# Reading a nanobody interface on a cadherin-like domain

The target is a dystroglycan-type cadherin-like domain-containing protein from Massilia, or possibly one domain of it: MSLGTFTKQPIEKLDYDVLYDDWLTPGDGLGVVKVTIDKPGLTSPRQNVSSSALKVWIAGGTDGVTYKVTVTAETDDGRIKQDEFKIKVKEY

The starting binder is a nanobody of 116 residues: EVQLVESGGGLVQPGRSLTLSCAASGFTFSFDPMGWYRQAPGKQRELVAAIYDDDTDYADSVKGRFTISRDNAKNSIYLQMNSLRPEDTALYYCAAYSRLLGRSYWGQGTQVTVSS

A model of the two together, with the target as the first chain:
Amino acid sequence: MSLGTFTKQPIEKLDYDVLYDDWLTPGDGLGVVKVTIDKPGLTSPRQNVSSSALKVWIAGGTDGVTYKVTVTAETDDGRIKQDEFKIKVKEY
Amino acid sequence: EVQLVESGGGLVQPGRSLTLSCAASGFTFSFDPMGWYRQAPGKQRELVAAIYDDDTDYADSVKGRFTISRDNAKNSIYLQMNSLRPEDTALYYCAAYSRLLGRSYWGQGTQVTVSS
Repeated sequence: MSLGTFTKQPIEKLDYDVLYDDWLTPGDGLGVVKVTIDKPGLTSPRQNVSSSALKVWIAGGTDGVTYKVTVTAETDDGRIKQDEFKIKVKEY
Repeated sequence: EVQLVESGGGLVQPGRSLTLSCAASGFTFSFDPMGWYRQAPGKQRELVAAIYDDDTDYADSVKGRFTISRDNAKNSIYLQMNSLRPEDTALYYCAAYSRLLGRSYWGQGTQVTVSS
């Protein structure tokens, strides 16, 4: 599922939230989360995982490049959901 | 230690071809994102071509002239550069993103100069 396209400057280090409240069933919670990026240069230096939300920190990137960030979450009950968002890196 | 080593740069006449190679060591990048970036004097670094699994992406300025390819057995990527122009003159960098480690790695670069 695409979560949208966001813009950042190369020097910025920003956090992006992925919310799972509407998808999770009662008594289930987030377990293992994996973040992947489709091109070199952009990084995710930190992820904060709670029972129902993921905070993805995004840093770097090359001016003019659009990156696809894919988040794969596995719940404690073994459900798996994959979401993506795009980061357009632009120097202003 | 992870290393990316570019080779194949040089001085060529306009309209000629070059092939760049990048060999990775210290980590296996099978199916990980890799790519070629370039930086000309006084300009910002720009993406030239990227490969991730079977998907490729190219800068508009090189589409139809440049082709990125990957040989997972050699842990290497290549850039075939055809119909070279003076504006392709730049230092060409190999880059890789490790999905396992969540980090990007960069080579030292190989110079391509296109001049009469």

The site follows a target strand, Lys34 to Ile37, into a loop, Asp38 to Pro45, with Thr62, Val65 and Tyr67 alongside. The nanobody meets it with its framework and all three complementarity-determining regions (CDRs). Numbering is sequential along each chain, with no antibody scheme.

All structures and binding outcomes here are computed estimates, untested by experiment. Each trial makes one binder substitution in the running best and is compared with it.

## From the target's strand to Pro40

How is the binding outcome of p.Arg99Ser best described?

Predicted binding is greatly improved, and this becomes the running best. In CDR3, Arg99 rests against target Thr36, whereas serine only grazes Val35 and Thr36. Binder Tyr37 gains packing with target Pro40 and a hydrogen bond to Tyr67, and binder Tyr97 bonds to the target's Ser44 backbone. Removing a long side chain may let the nanobody settle closer.

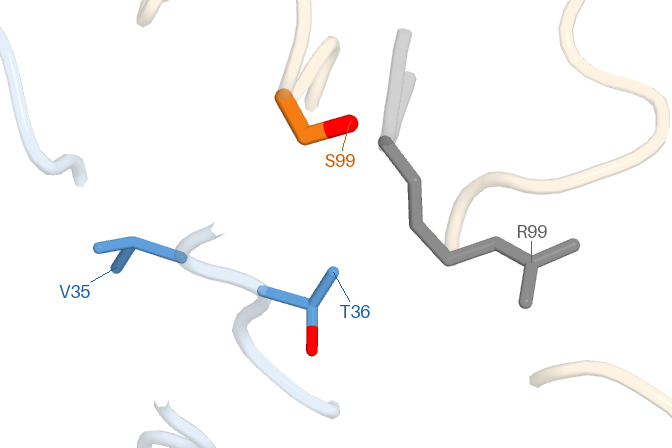
The p.Arg99Ser substitution, with the old side chain in gray, the new one in orange, and target Val35 and Thr36 in blue. Dashes in these pictures mark polar contacts in a single prediction; only those that persist from model to model count as bonds in the text.

Is p.Ala50Val favourable or unfavourable for binding?

Neither; it looks neutral in the model, so alanine stays. Both side chains at this CDR2 position lie against target Lys39. New hydrogen bonds form elsewhere, including one from binder Gln44 to target Asp63, but binder Asp57 loses its salt bridge with Lys39. Gains and losses may cancel.

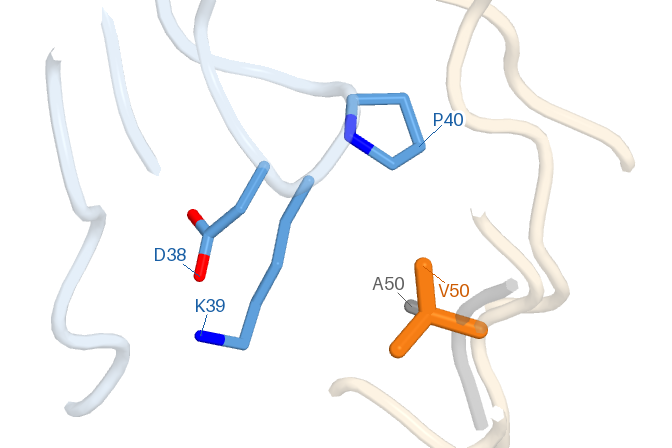
The p.Ala50Val substitution beside target Asp38, Lys39 and Pro40.

If we introduce p.Pro33Thr, should we expect the binder to improve?

Yes, improvement is expected, and threonine is carried forward. It keeps proline's contacts with target Asp38 and Lys39 and adds a hydrogen bond to the Ile37 backbone, which proline cannot donate. Its CDR1 neighbour Asp32 also gains a salt bridge with target Lys34. A compact donor seems well suited to the end of this strand.

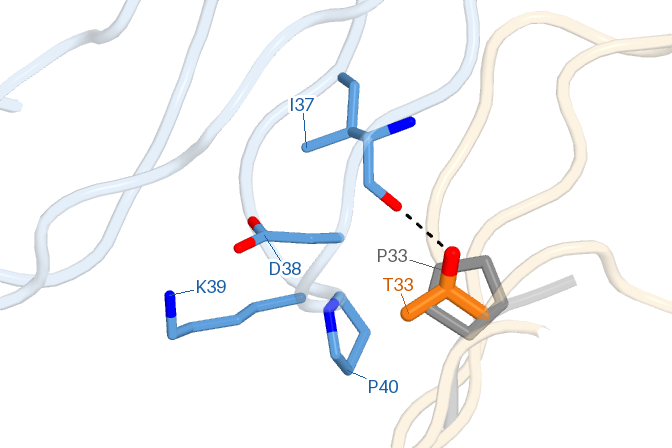
The p.Pro33Thr substitution with target Ile37 through Pro40.

In what direction, if any, does p.Gly35His move binding?

Predicted binding moves sharply downward, and glycine is retained. Binder Gly35, in CDR1, just brushes target Pro40, and the histidine variant cannot be placed reliably on the target. There is probably too little room for a ring here.

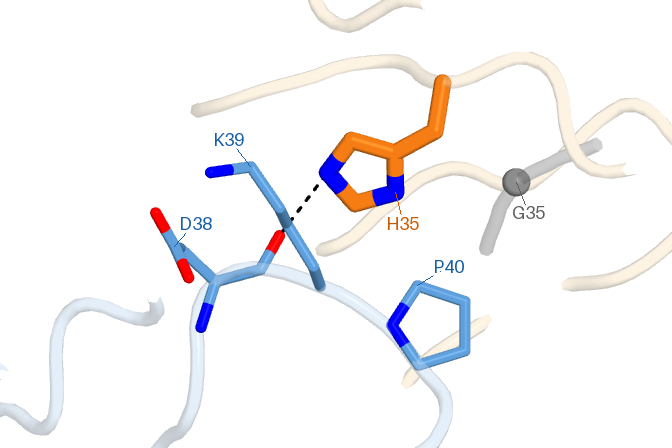
The p.Gly35His substitution near target Asp38, Lys39 and Pro40.

## Along the target's loop and its flanks

If we make p.Ser104His, do we lose affinity?

Yes, predicted affinity falls steeply, so the running best stands. Like serine, histidine at this CDR3 position touches target Gly41 and bonds to its backbone, and it also reaches Thr43. However, binder Tyr97 loses contact with target Pro40. The ring's bulk may disturb the fit, though these modest changes hardly explain so large a drop.

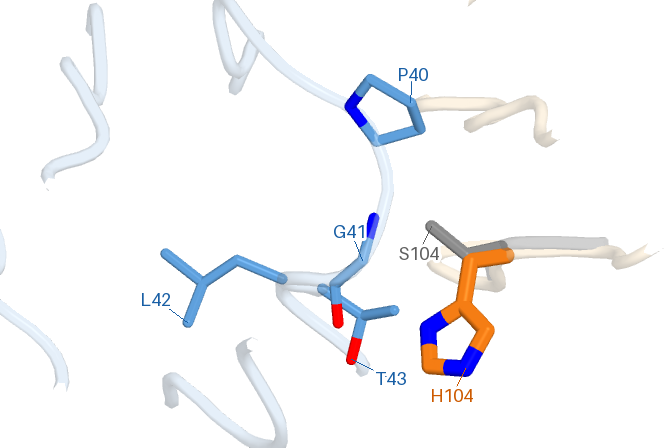
The p.Ser104His substitution alongside target Pro40 through Thr43.

Before p.Thr33Tyr goes on an order sheet, does it hurt binding?

Yes, modelled binding suffers badly, and threonine stays. Thr33 fits against target Asp38 and Lys39 while bonding to the Ile37 backbone; with tyrosine, no dependable complex emerges. Both carry a hydroxyl, but tyrosine holds it beyond a large ring, probably too far out to serve the same role.

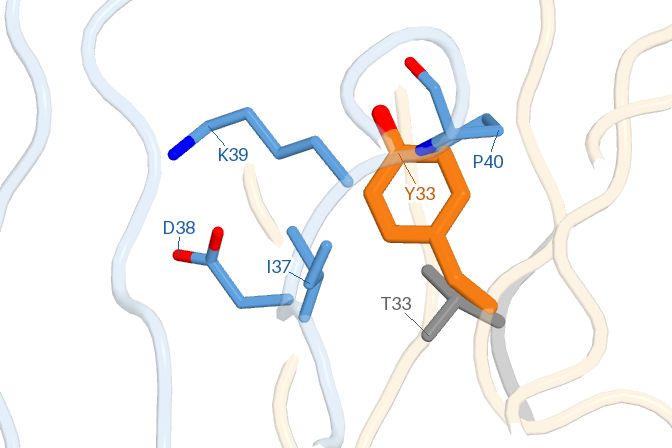
The p.Thr33Tyr variant laid onto the earlier design's pose, with target Ile37 through Pro40.

What binding outcome follows from p.Gly102Arg?

Predicted binding is essentially unchanged, and glycine remains. In CDR3, Gly102 skims target Thr43, Ser44 and Pro45, while arginine lies along Pro45 and Gln47 and hydrogen-bonds to the latter. Binder Ser104 trades target Gly41 for bonds to Leu42 and Thr43, and binder Tyr97 leaves target Pro40. The extra reach appears to rearrange contacts without net benefit.

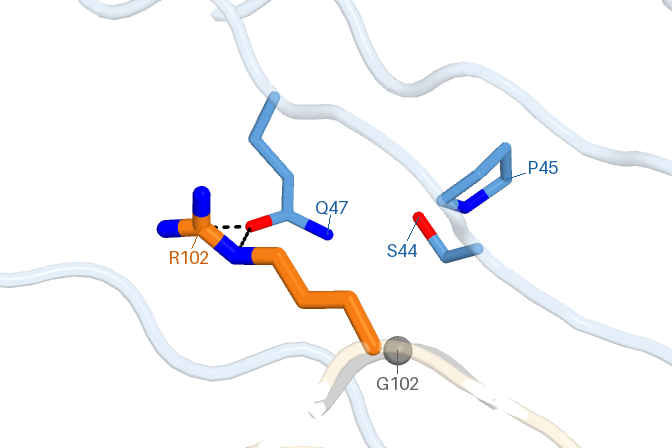
The p.Gly102Arg substitution with target Ser44, Pro45 and Gln47.

Does p.Ala95Asn count as favourable or unfavourable?

It is predicted to be strongly unfavourable and is dropped. The methyl group of Ala95, in CDR3, sits against target Pro40, and the asparagine variant finds no convincing binding position. A larger, polar amide likely fits poorly against that nonpolar ring.

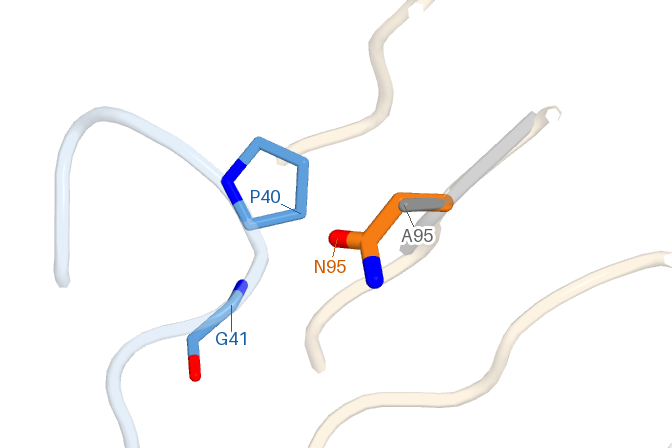
The p.Ala95Asn variant overlaid on the earlier design's pose, with target Pro40 and Gly41.

Should we expect p.Tyr52Phe to improve the binder?

No, expect no meaningful change; tyrosine stays. In CDR2, Tyr52 leans on target Thr36 and Asp38 and hydrogen-bonds to Thr36. Phenylalanine keeps the packing without the bond, suggesting that the hydroxyl adds little.

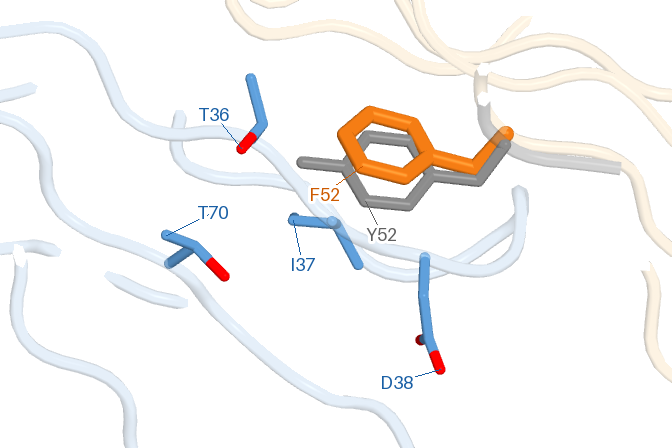
The p.Tyr52Phe substitution near target Thr36, Ile37, Asp38 and Thr70.

Which way, if any, does p.Ser104Met shift binding?

Computed binding shifts far downward, and methionine is not kept. Serine bonds to the backbone of target Gly41, whereas the variant has no trustworthy placement. A long, nonpolar side chain may be hard to accommodate beside this loop's polar backbone.

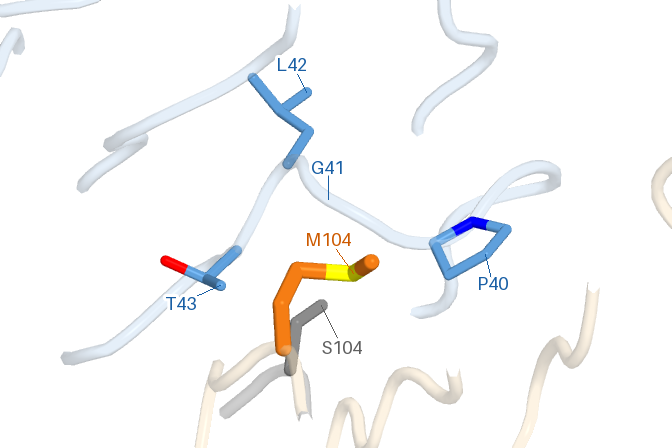
The p.Ser104Met variant laid onto the earlier design's pose, with target Pro40 through Thr43.

Does making p.Ser104Asp cost affinity?

No, predicted affinity rises, and aspartate joins the running best. It gives up serine's contacts with target Gly41 and rests against Thr43, while binder Tyr97 loses packing with target Thr36 and Pro40. The contacts do not explain the gain, though a short, polar side chain may suit this position better than bulkier histidine or methionine.

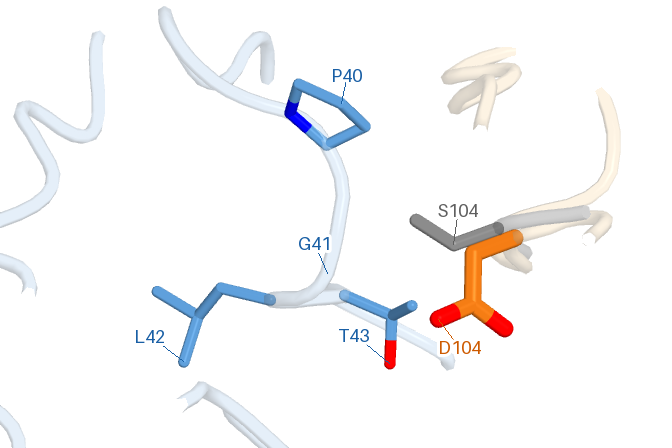
The p.Ser104Asp substitution beside target Pro40 through Thr43.

## The CDR2 and CDR1 side

Before ordering p.Tyr52Phe on the design that now carries Asp104, should we expect it to hurt binding?

No, it is again predicted to be essentially neutral, and tyrosine is retained. The ring still meets target Thr36 and Asp38, and only the hydrogen bond to Thr36 disappears. Water may satisfy that threonine about equally well.

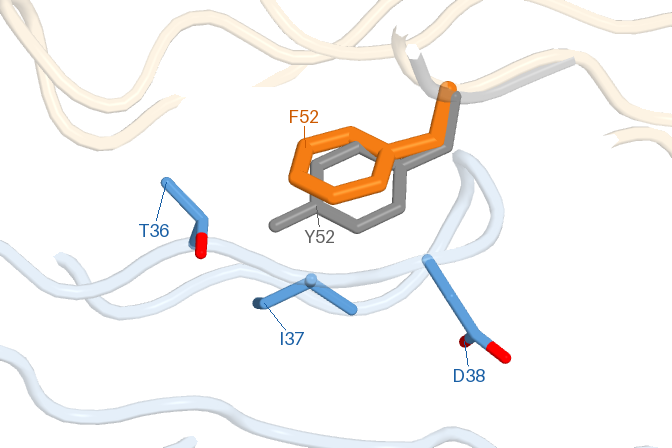
The p.Tyr52Phe substitution with target Thr36, Ile37 and Asp38.

How would you characterise the outcome of p.Asp55Glu?

Modelled binding is about the same, so aspartate stays. Asp55, in CDR2, has no consistent target contact, while the longer glutamate forms a salt bridge with target Lys68. At the rim of a site, such a pair may barely repay the cost of displacing water and ordering two flexible side chains.

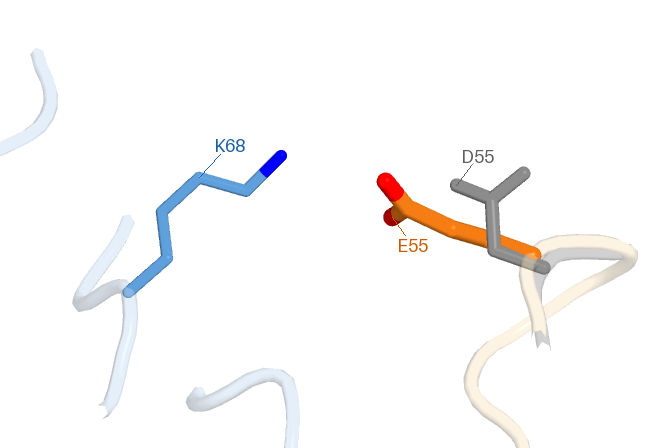
The p.Asp55Glu substitution and target Lys68.

For binding, is p.Ala50Arg favourable or unfavourable?

The prediction is highly unfavourable, and alanine remains. Ala50 nestles against target Lys39, and no reliable bound arrangement is found with arginine. Since valine is tolerated, the likely trouble is arginine's much greater length, its positive charge beside a lysine, or both.

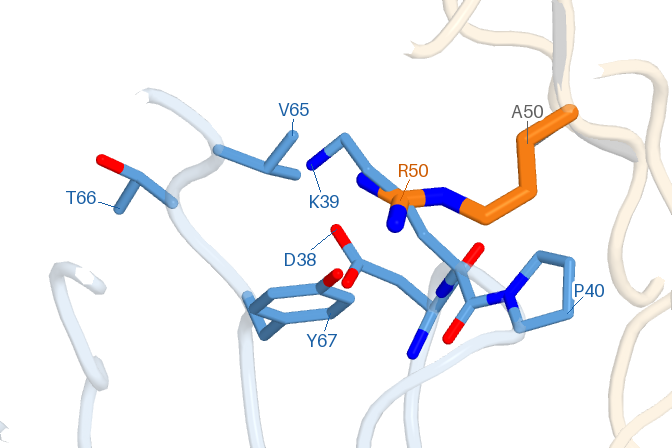
The p.Ala50Arg variant overlaid on the earlier design's pose, with target Asp38 through Pro40 and Val65 through Tyr67.

If we introduce p.Thr33His, is a better binder likely?

No, expect a large decline; threonine is kept. Thr33 has its bond to the target's Ile37 backbone and its packing with Asp38 and Lys39, but the histidine variant cannot be positioned with confidence. Together with the tyrosine result, this suggests a space too tight for aromatic rings.

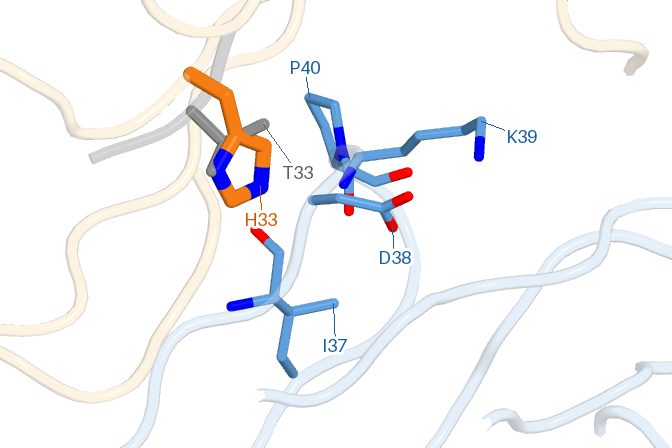
The p.Thr33His substitution beside target Ile37 through Pro40.

Where, if anywhere, does p.Asp32Tyr take binding?

Predicted binding goes steeply downward, so aspartate stays. Asp32 pairs with target Lys34 and touches Thr36, while tyrosine makes no lasting contact. Binder Tyr52 and Tyr97 also lose their hydrogen bonds to target Thr36 and the Val35 backbone, respectively. The charge pair may help align the binder along the strand.

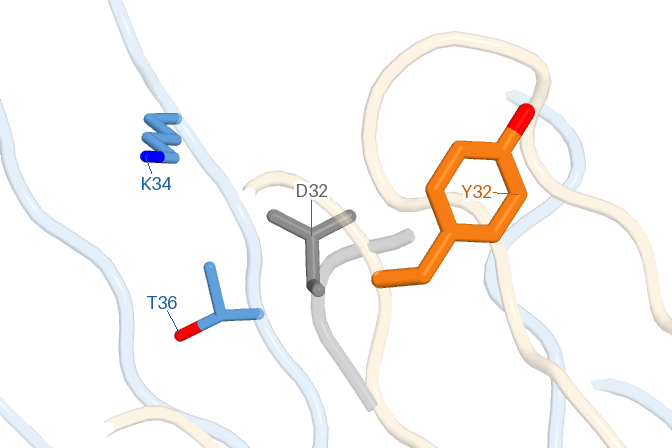
The p.Asp32Tyr substitution with target Lys34 and Thr36.

## Across the site from Lys34 to Thr43

Do we lose affinity with p.Ser99Leu?

Yes, predicted affinity falls, and serine is retained. Ser99 now lies against target Lys34, and leucine extends that contact to Val35. Yet binder Asp32 loses its salt bridge with Lys34, and binder Tyr97 its bond to the Val35 backbone. As with arginine here, extra bulk seems to cost other residues their polar contacts.

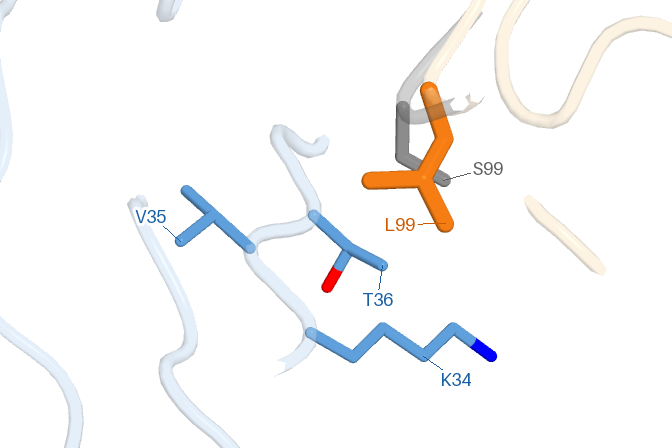
The p.Ser99Leu substitution along target Lys34, Val35 and Thr36.

Before p.Tyr52Ser is ordered, is there reason to think it hurts binding?

No, it is essentially neutral in the model, and the running best is unchanged. Serine only brushes target Asp38, giving up tyrosine's packing and its bond to Thr36. Even the ring therefore appears dispensable.

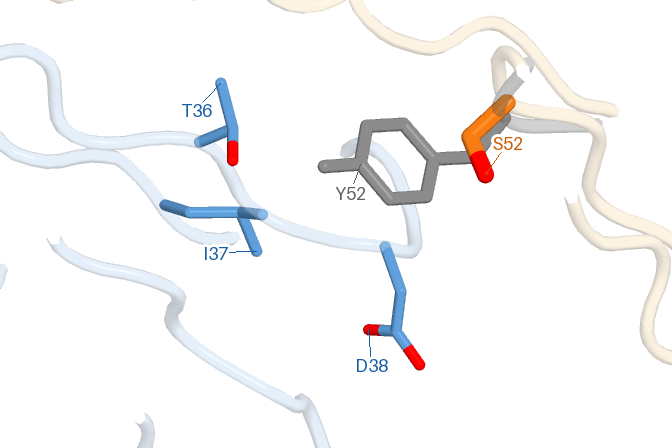
The p.Tyr52Ser substitution near target Thr36, Ile37 and Asp38.

What is the binding outcome of p.Asp104Phe?

Predicted binding is severely impaired, and aspartate stays. Phenylalanine keeps the contact with target Thr43 and adds Gly41. Binder Tyr97 regains target Thr36, and the binder's Gly102 backbone bonds to Thr43. These added contacts do not account for the decline, but histidine and methionine likewise suggest that bulk is unwelcome here.

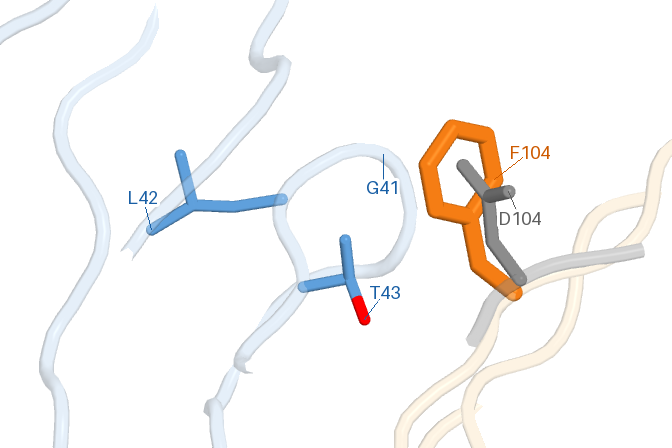
The p.Asp104Phe substitution with target Gly41, Leu42 and Thr43.

## The whole interface

The best design overall carries p.Pro33Thr, p.Arg99Ser and p.Ser104Asp, and is predicted to bind far better than the starting nanobody, with a confidently modelled interface.

Its sequence is: EVQLVESGGGLVQPGRSLTLSCAASGFTFSFDTMGWYRQAPGKQRELVAAIYDDDTDYADSVKGRFTISRDNAKNSIYLQMNSLRPEDTALYYCAAYSSLLGRDYWGQGTQVTVSS

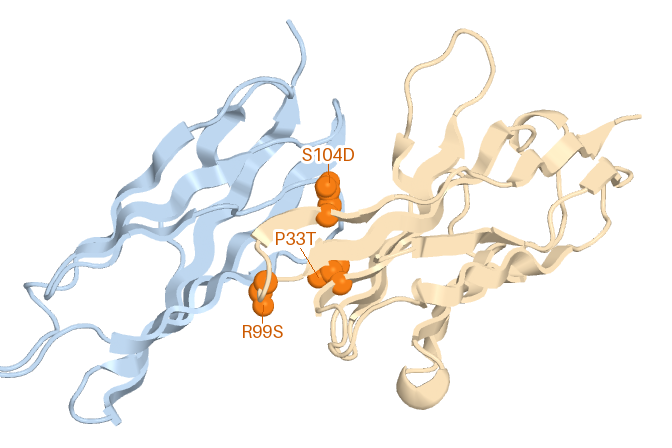
The final complex, with the target in pale blue, the binder in pale orange, and side chains that differ from the start as orange spheres.

Along the target's strand, the predictions favour compact, polar binder residues: Asp32 to pair with Lys34, Thr33 to bond to the Ile37 backbone, and a small Ser99 that seems to leave its neighbours room. Along the target's loop, they favour small binder residues at Gly35 and Ala95 beside Pro40, alanine or valine at position 50 against Lys39, and a short, acidic Asp104 beside Thr43.

Binder Tyr37, Leu47, Asp57 and Tyr97 complete the interface, meeting target Pro40, Val65, Lys39 and Ile37 respectively, although no trial tests them directly. Binder positions 52, 55 and 102 accept the substitutions tried without predicted gain.

The predictions argue against replacing binder Asp32 with tyrosine, placing aromatic rings at 33 or 35, putting arginine at 50 or asparagine at 95, and using large side chains at 99 or 104. On this target, they favour a close fit of small side chains over added bulk, even when that bulk brings new contacts.